The surface this binder covers on GfcR, a transcriptional regulator from Archaea, combines an exposed strand near the C-terminus, a neighbouring helix rich in charged residues, and hydrophobic side chains between them.

Target sequence: MKSLEELYNRALELKNKGMSDKEISTELHLSVNTITWLLSKDLKGNSVSDTKIGWRSVGVYGNRIEKIAEVMADIVTEEISLDNVTSIIGITINGIPYATMLSDLLDRELIVYRPHPSGKEGMFSSNFAGVKGKKIVIIDDVISTGETMKRTIEDVHNQGGEVVLCVVLVSKLNSDEINNVPVRSLIRATMVG

Starting binder, a 63-residue minibinder: RKLDREEAQKLLEEVALEIMKEFVEENPDEDLSLIVFVPNLGGGGFSSNYPSIIVDSKTFRIR

Folding the sequences together gives this model.
């Protein structure tokens, strides 16, 4: 199950076969509340692309940043074996605090990526680890259109690295992959009604 | 450093409420739902270890 749209379509298919929300919940491994919400909303055409989402109440306290990073580490270890992860990329600027904590928590190298303002090829900072030959988890705070993440994945691959997972705090995307790389979020943001 | 999954769920609920407060302050005319979930099984990103939570921008309800 790769996106909210695919999940909605699957839930609707099961509902049309006569399954109850509770039965659908069991089948799809989601809470009944999530199933009820999915089936009560029109997810097609809804977009949060221009809305601002902030996390200042988290970001002003290092212990809160650390606790979020602990959840991100839980996601990483659930999704992939750490034997397949050599390094953590923090996307400048807002991804760096979480990536720094993850580098410590997972005992892996820290790489810092600076996107180009115009969306062209970005830069990897020379004061951190390089990407060649590495298996990389990318960390950012909020993913909106996905273009920055897509460019980061491309730049890693072009320099001889491999991106195995992306983890963000908030995703505005309806999909859970970019360039065949899984993207996971702690929070998905969607427009209501 | 081991994370208790029940404590993680409570933390995610607190974070979702804090993020929704920031959102409402910055976007007073927008309606947003936040769905909090964290995968606990490989291969797809949906999990029973972190039950889904819906935070509504107008009611601040958690279910």
């Amino acid at each position: 199950m790769k996106s909210l749209e695919e999940l909605y379509n699957r839930a609707l298919e099961l509902k049309n076969k006569g399954m109850s929300d509770k039965e659908i919940s069991t089948e799809l491994h989601l809470s009944v509340n999530t199933i009820t919400w999915l089936l009560s909303k029109d997810l097609k055409g809804n977009s949060v692309s221009d809305t601002k989402i902030g996390w200042r109440s988290v970001g002003v306290y290092g212990n809160r940043i650390e606790k979020i990073a602990e959840v991100m580490a839980d996601i990483v270890t659930e999704e992939i074996s750490l034997d397949n992860v050599t390094s953590i990329i923090g996307i400048t600027i807002n991804g760096i605090p979480y990536a720094t904590m993850l580098s410590d928590l997972l005992d892996r190298e820290l790489i810092v990526y600076r996107p180009h303002p115009s969306g062209k090829e970005g830069m990897f900072s020379s004061n951190f680890a390089g990407v060649k030959g590495k298996k990389i988890v990318i960390i950012d705070d909020v993913i909106s259109t996905g273009e920055t993440m897509k460019r980061t994945i491309e730049d890693v691959h072009n320099q001889g690295g491999e991106v195995v997972l992306c983890v963000v705090l908030v995703s505005k995307l309806n999909s859970d992959e970019i360039n065949n790389v899984p993207v996971r979020s702690l929070i998905r943001a969607t427009m209501v009604g | 450093r081991k994370l208790d999954r029940e404590e993680a769920q409570k933390l995610l609920e607190e974070v979702a409420l804090e993020i929704m407060k920031e959102f409402v302050e910055e976007n007073p005319d927008e309606d947003l739902s936040l769905i909090v979930f964290v995968p606990n099984l490989g291969g797809g990103g949906f999990s029973s270890n972190y039950p889904s939570i819906i935070v509504d921008s107008k009611t601040f309800r958690i279910r």

At the start, the binder's first strand pairs with the target's Leu186 to Thr190, while its helix lies against the target's Val58, Lys67 and Val71. All structures here are computed, and each effect comes from comparing modelled interfaces rather than from measurement. We compare each variant with the incumbent, the best design so far, and edits always refer to the binder.

## Variant 1: both strands and a loop

With p.Phe37Asp/p.Ser47Tyr/p.Ile54Met, predicted binding is unchanged. The binder shifts, and its position 37 moves its backbone hydrogen bond from the target's Leu186 to Arg188. The new loop tyrosine packs against the target's Glu78, but the methionine loses isoleucine's contact with the target's Trp37. Gains and losses may cancel, and we keep the starting design.

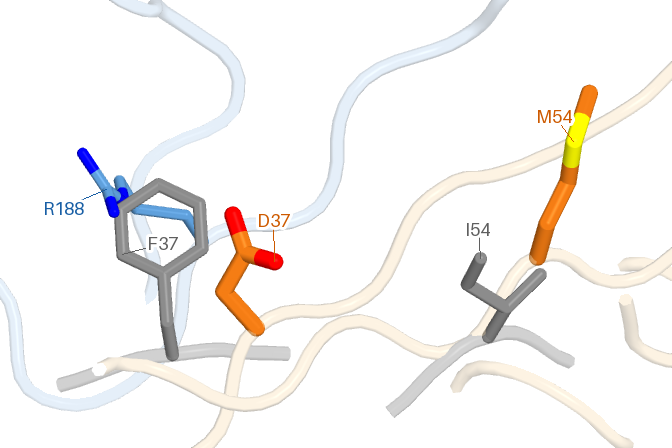
Here p.Phe37Asp/p.Ile54Met is shown near the target's Arg188, with the old binder overlaid on the new pose, old side chains gray, new ones orange and target residues blue. In every panel, a dashed line is a polar contact in that particular model; a bond that most other predictions lack is treated as absent in the text.

## Variant 2: the start of the first strand

The variant p.Asp31His/p.Phe46Ser/p.Ser48Thr is predicted to bind more tightly. The binder's Asp31 only grazes the target's Val192, whereas histidine packs against it and forms a backbone hydrogen bond. The two loop positions make little contact before or after. Longer strand pairing is a plausible explanation, though the whole binder also shifts. This becomes the incumbent.

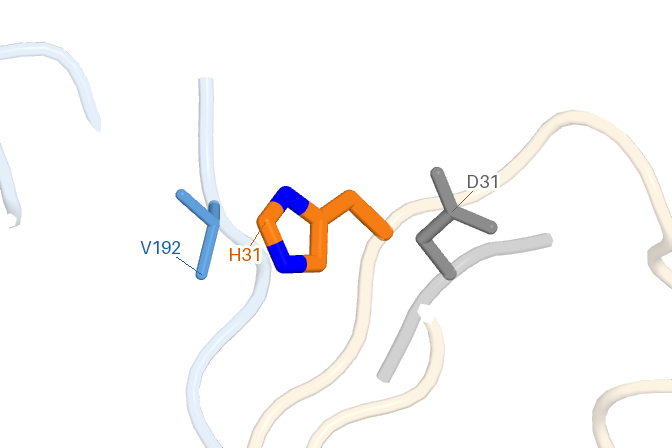
The edit p.Asp31His is shown beside the target's Val192.

## Variant 3: helix, loop and second strand

For p.Leu11Gln/p.Leu41Met/p.Gly43Ala/p.Asp56Asn, the predicted effect is strongly negative. No reliable binding arrangement emerges, so we can read only the old contacts. The binder's Leu11 rests on the target's Lys67 and Ile68, and its Leu41 on the target's Asp74. Polar glutamine may suit the first site poorly, but any of the edits could contribute. The incumbent stays.

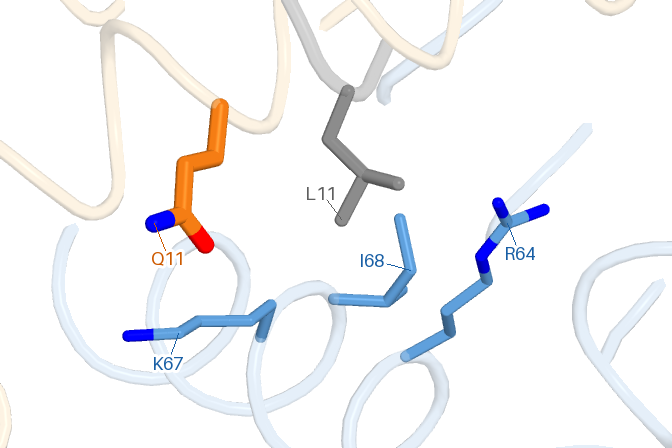
The edit p.Leu11Gln is overlaid on the earlier pose, by the target's Arg64, Lys67 and Ile68.

## Variant 4: positions 30, 50 and 52

Predicted binding is improved by p.Glu30Lys/p.Tyr50Arg/p.Ser52Ile. The binder's Tyr50 lies against the target's Leu30; after a shift in pose, arginine instead packs on the target's Ile75 and forms a salt bridge with its Glu78. A long, positive side chain suits a hydrophobic spot bordered by acids, which may explain the gain. Position 30 loses its packing on the target's Met191, and position 52 holds no lasting contact. All three edits carry forward.

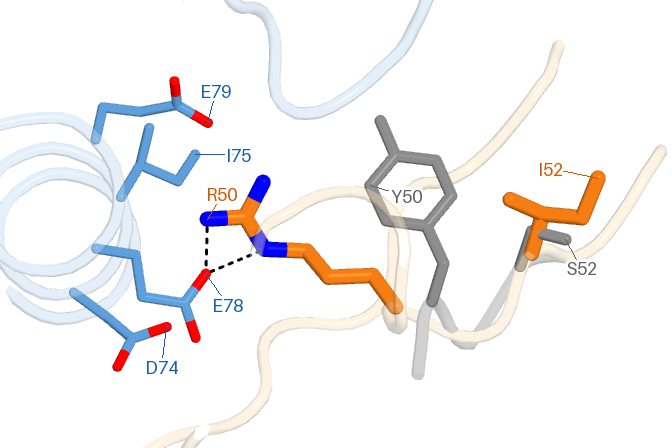
The edits p.Tyr50Arg/p.Ser52Ile are shown with the target's Asp74, Ile75, Glu78 and Glu79, the old binder overlaid on the new pose.

## Variant 5: the first strand and position 41

With p.Ile35Asp/p.Leu41Asn, the binder is predicted to bind more weakly. Its position 35 keeps a backbone hydrogen bond to the target's Arg188 but stops packing against it, so an opposite charge apparently cannot replace that nonpolar contact. Asparagine loses leucine's packing and backbone hydrogen bond with the target's Asp74. The pose shifts, the binder's Arg50 loses its salt bridge, and we discard the variant.

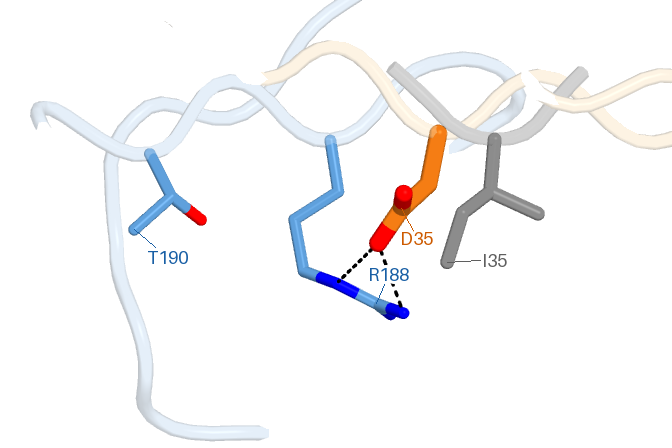
The edit p.Ile35Asp is shown with the target's Arg188 and Thr190.

## Variant 6: the helix and position 34

Predicted binding is sharply reduced by p.Lys10Glu/p.Lys21Arg/p.Phe23Tyr/p.Leu34Lys, and no dependable pose is found. In the incumbent, binder positions 10 and 21 have no stable target contact, while Phe23 touches the target's Met191. The binder's Leu34 sits on the target's Ile187 and Ala189, where burying a charge would be costly. That makes the new lysine the leading suspect, without proving it. Nothing carries forward.

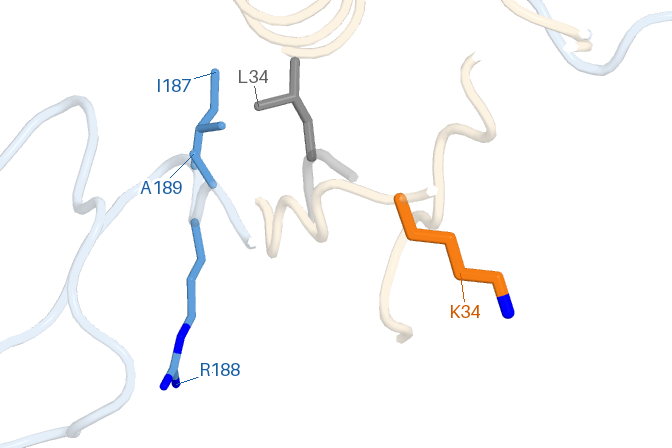
The edit p.Leu34Lys is overlaid on the earlier pose, by the target's Ile187, Arg188 and Ala189.

## Variant 7: positions 3 and 33

The predicted effect of p.Leu3Ile/p.Ser33Val is positive. Isoleucine keeps leucine's contacts with the target's Lys67 and Glu70. Valine preserves serine's backbone hydrogen bond to the target's Thr190 and adds packing on its Trp37 and Val192. Branched and nonpolar, valine suits both a strand and these neighbours, so it is the likelier contributor. We have a new incumbent.

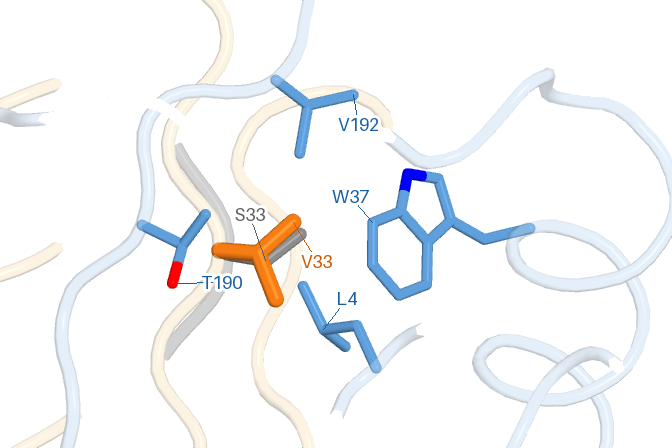
The edit p.Ser33Val is shown among the target's Leu4, Trp37, Thr190 and Val192, the old binder overlaid on the new pose.

## Variant 8: the N-terminus and helix

Next, p.Ile3Leu/p.Glu22Gln leaves predicted binding about the same. The restored leucine packs on the target's Glu70 and Asp74, without the backbone hydrogen bond. Glutamine gives up a salt bridge to the target's Arg56, while the binder's His31 and Arg50 gain contacts. The incumbent stays, and the result suggests that valine mattered more in the previous variant.

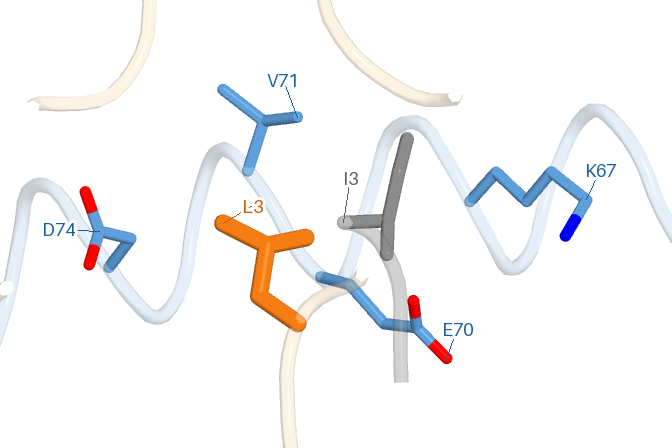
The edit p.Ile3Leu is shown with the target's Lys67, Glu70, Val71 and Asp74.

## Variant 9: helix, strand and loop

The combination p.Val15Ile/p.Glu26Gln/p.Leu32Ile/p.Ser47Pro is predicted to bind more tightly. The binder's position 15 keeps the target's Val58 and Ile187 as partners and trades Trp55 for Ile68; the larger side chain may fill this hydrophobic patch better. Proline packs on the target's Glu78, which serine only brushes, and positions 26 and 32 touch lightly. The binder's His31 also gains hydrogen bonds to the target's Asn33 and Gly193. We cannot divide the credit, and all four edits enter the incumbent.

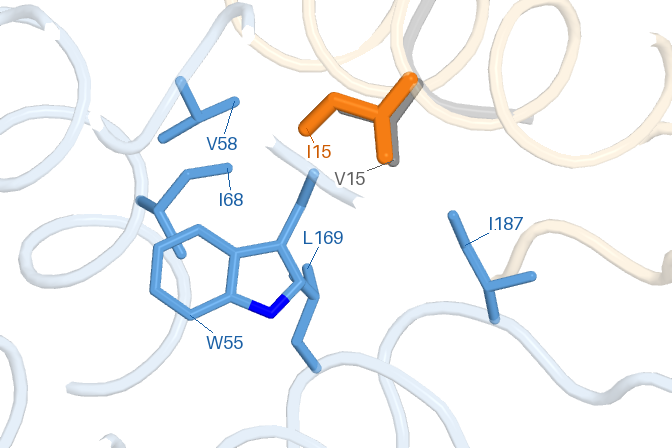
The edit p.Val15Ile is shown among the target's Trp55, Val58, Ile68, Leu169 and Ile187.

## Variant 10: positions 3, 37 and 50

With p.Ile3Leu/p.Phe37Thr/p.Arg50Tyr, predicted binding is greatly reduced. Leucine keeps most of isoleucine's contacts. Threonine retains the backbone hydrogen bond to the target's Leu186 but loses phenylalanine's packing on Leu186 and Arg188. Tyrosine touches the target's Glu78 but cannot replace arginine's salt bridges to Glu78 and Glu79. Either loss could matter, and the incumbent stands.

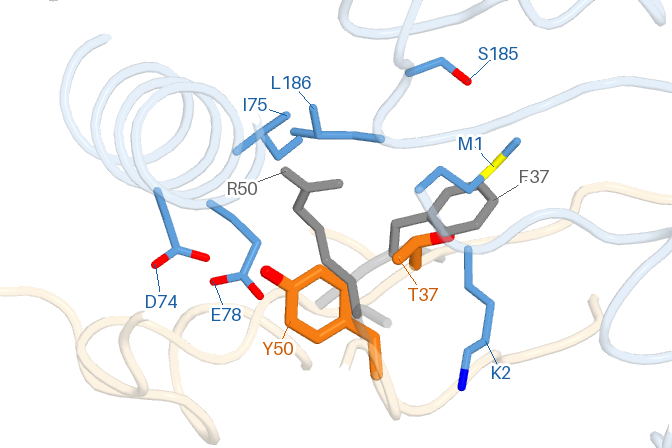
The edits p.Arg50Tyr/p.Phe37Thr are shown with target residues including Ile75, Glu78 and Leu186.

## Variant 11: position 31 and the loops

The predicted effect of p.His31Asn/p.Thr48Asp/p.Pro51Thr/p.Arg63Gln is neutral. Asparagine reproduces histidine's contacts with the target's Asn33, Val192 and Gly193, suggesting that the ring is dispensable. Threonine loosens proline's contact with the target's Met1, and binder positions 48 and 63 contribute little contact either way. We retain the incumbent.

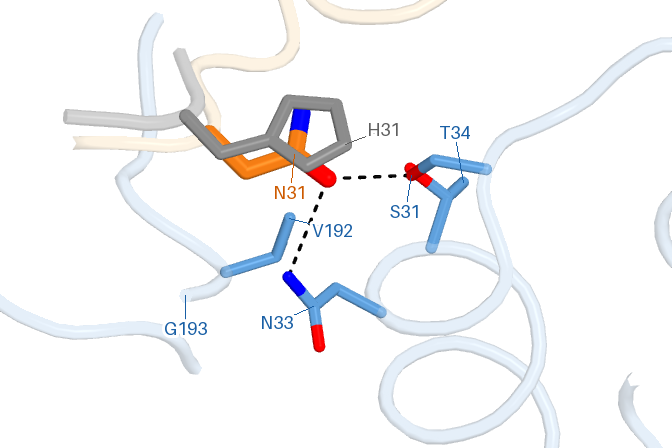
The edit p.His31Asn is shown with the target's Ser31, Asn33, Thr34, Val192 and Gly193.

## Variant 12: positions 37 and 51

The pair p.Phe37Thr/p.Pro51Thr is predicted to bind much more weakly. The binder's position 37 loses its packing and switches its backbone hydrogen bond to the target's Arg188, while position 51 leaves the target's Met1 and the pose shifts. Since the previous variant tolerates Thr51, suspicion falls on Thr37. Yet Asp37 is tolerated in variant 1, in a different background, so losing the ring cannot be the whole explanation. We keep neither edit.

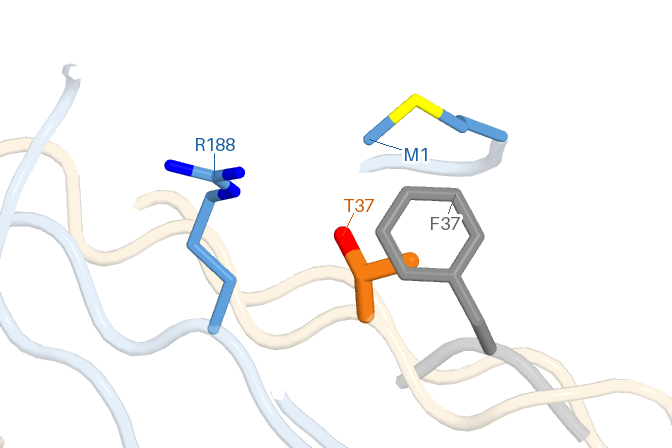
The edit p.Phe37Thr is shown with the target's Met1 and Arg188, the old binder overlaid on the new pose.

## Variant 13: the helix and long loop

For p.Glu22Val/p.Pro39Val/p.Leu41Phe/p.Ser46Glu, the predicted effect is strongly negative. Valine at binder position 22 cannot make glutamate's hydrogen bond to the target's Gly54 backbone. Position 39 moves from the target's Val71 to Ile75, position 41 loses its backbone hydrogen bond to the target's Asp74, and position 46 loses a faint touch on the target's Glu78. Replacing rigid proline may unsettle this loop, though no edit is isolated. The incumbent remains.

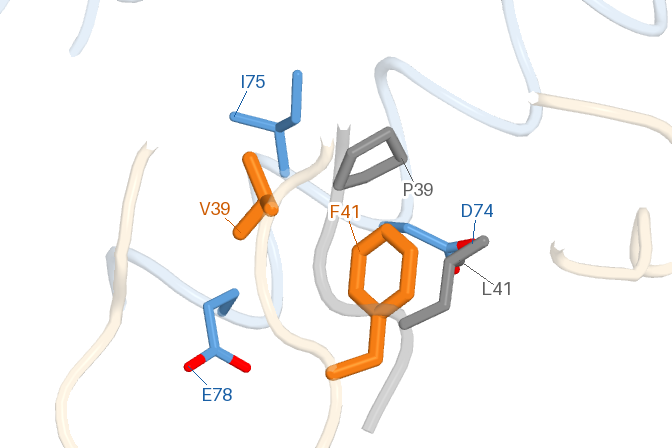
The edits p.Pro39Val/p.Leu41Phe are shown by the target's Asp74, Ile75 and Glu78, the old binder overlaid on the new pose.

## Variant 14: positions 7 and 47

Predicted binding is much reduced with p.Glu7Leu/p.Pro47Leu. The binder's Leu7 gains packing on the target's Lys67, while Leu47 contacts the target's Arg184 instead of Glu78. Elsewhere, the binder's Ile3 and Leu41 lose their backbone hydrogen bonds to the target helix. Other contacts appear, so these changes do not fully explain the size of the drop. We set the variant aside.

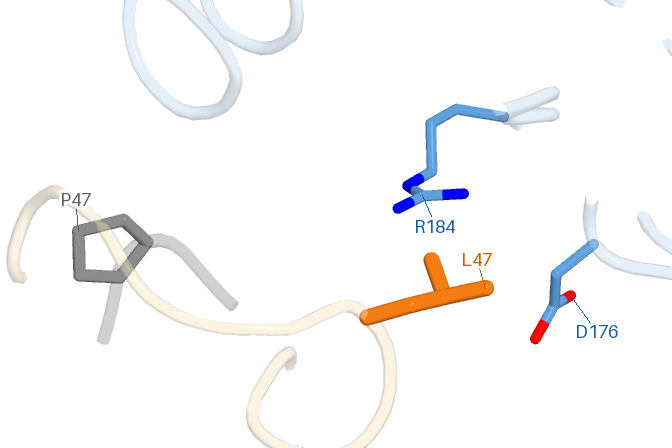
The edit p.Pro47Leu is shown with the target's Asp176 and Arg184, the old binder overlaid on the new pose.

## Variant 15: positions 27 and 37

With p.Asn27Lys/p.Phe37Tyr, predicted binding is essentially unchanged. Lysine exchanges asparagine's hydrogen bond to the target's Thr51 for a salt bridge to its Asp50. Tyrosine keeps the packing and backbone hydrogen bond with the target's Leu186, though not the packing on Arg188. These look like roughly even trades, and the incumbent stays.

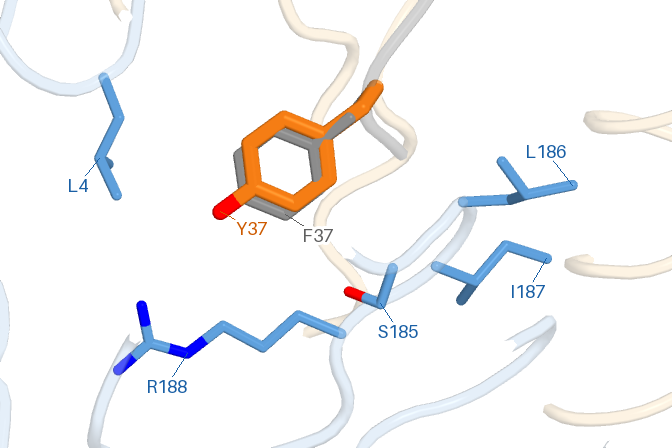
The edit p.Phe37Tyr is shown with the target's Leu4 and Ser185 through Arg188.

## What this target wants

The best design is variant 9, which includes the edits from variants 2, 4 and 7. It has a confidently modelled interface and is predicted to bind far more tightly than the start.

Final binder: RKIDREEAQKLLEEIALEIMKEFVEQNPDKHIVLIVFVPNLGGGGSPTNRPIIIVDSKTFRIR

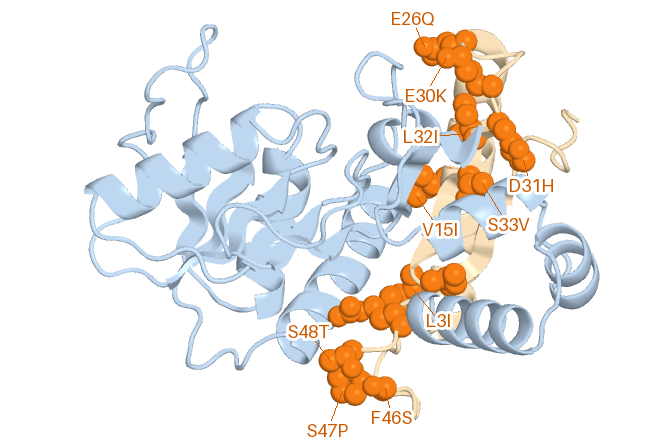
The final complex shows the target in pale blue, the binder in pale orange and side chains that differ from the start as orange spheres.

The predictions favor a binder strand paired along the target's Leu186 to Gly193. That strand carries a hydrogen-bonding histidine or asparagine at position 31, nonpolar Val33, Leu34 and Ile35, and phenylalanine or tyrosine at 37. On the binder's helix, they favor hydrophobic Leu11 and Ile15 against the patch formed by the target's Val58, Ile68 and Ile187. Facing the target's acidic Asp74, Glu78 and Glu79, they favor a loop that keeps Pro39, Leu41 and Pro47 and supplies a positive Arg50.

They argue against charges at binder positions 34 and 35, glutamine at 11, threonine at 37, and replacing those loop residues. Because the edits come in groups, each preference remains an inference from the models.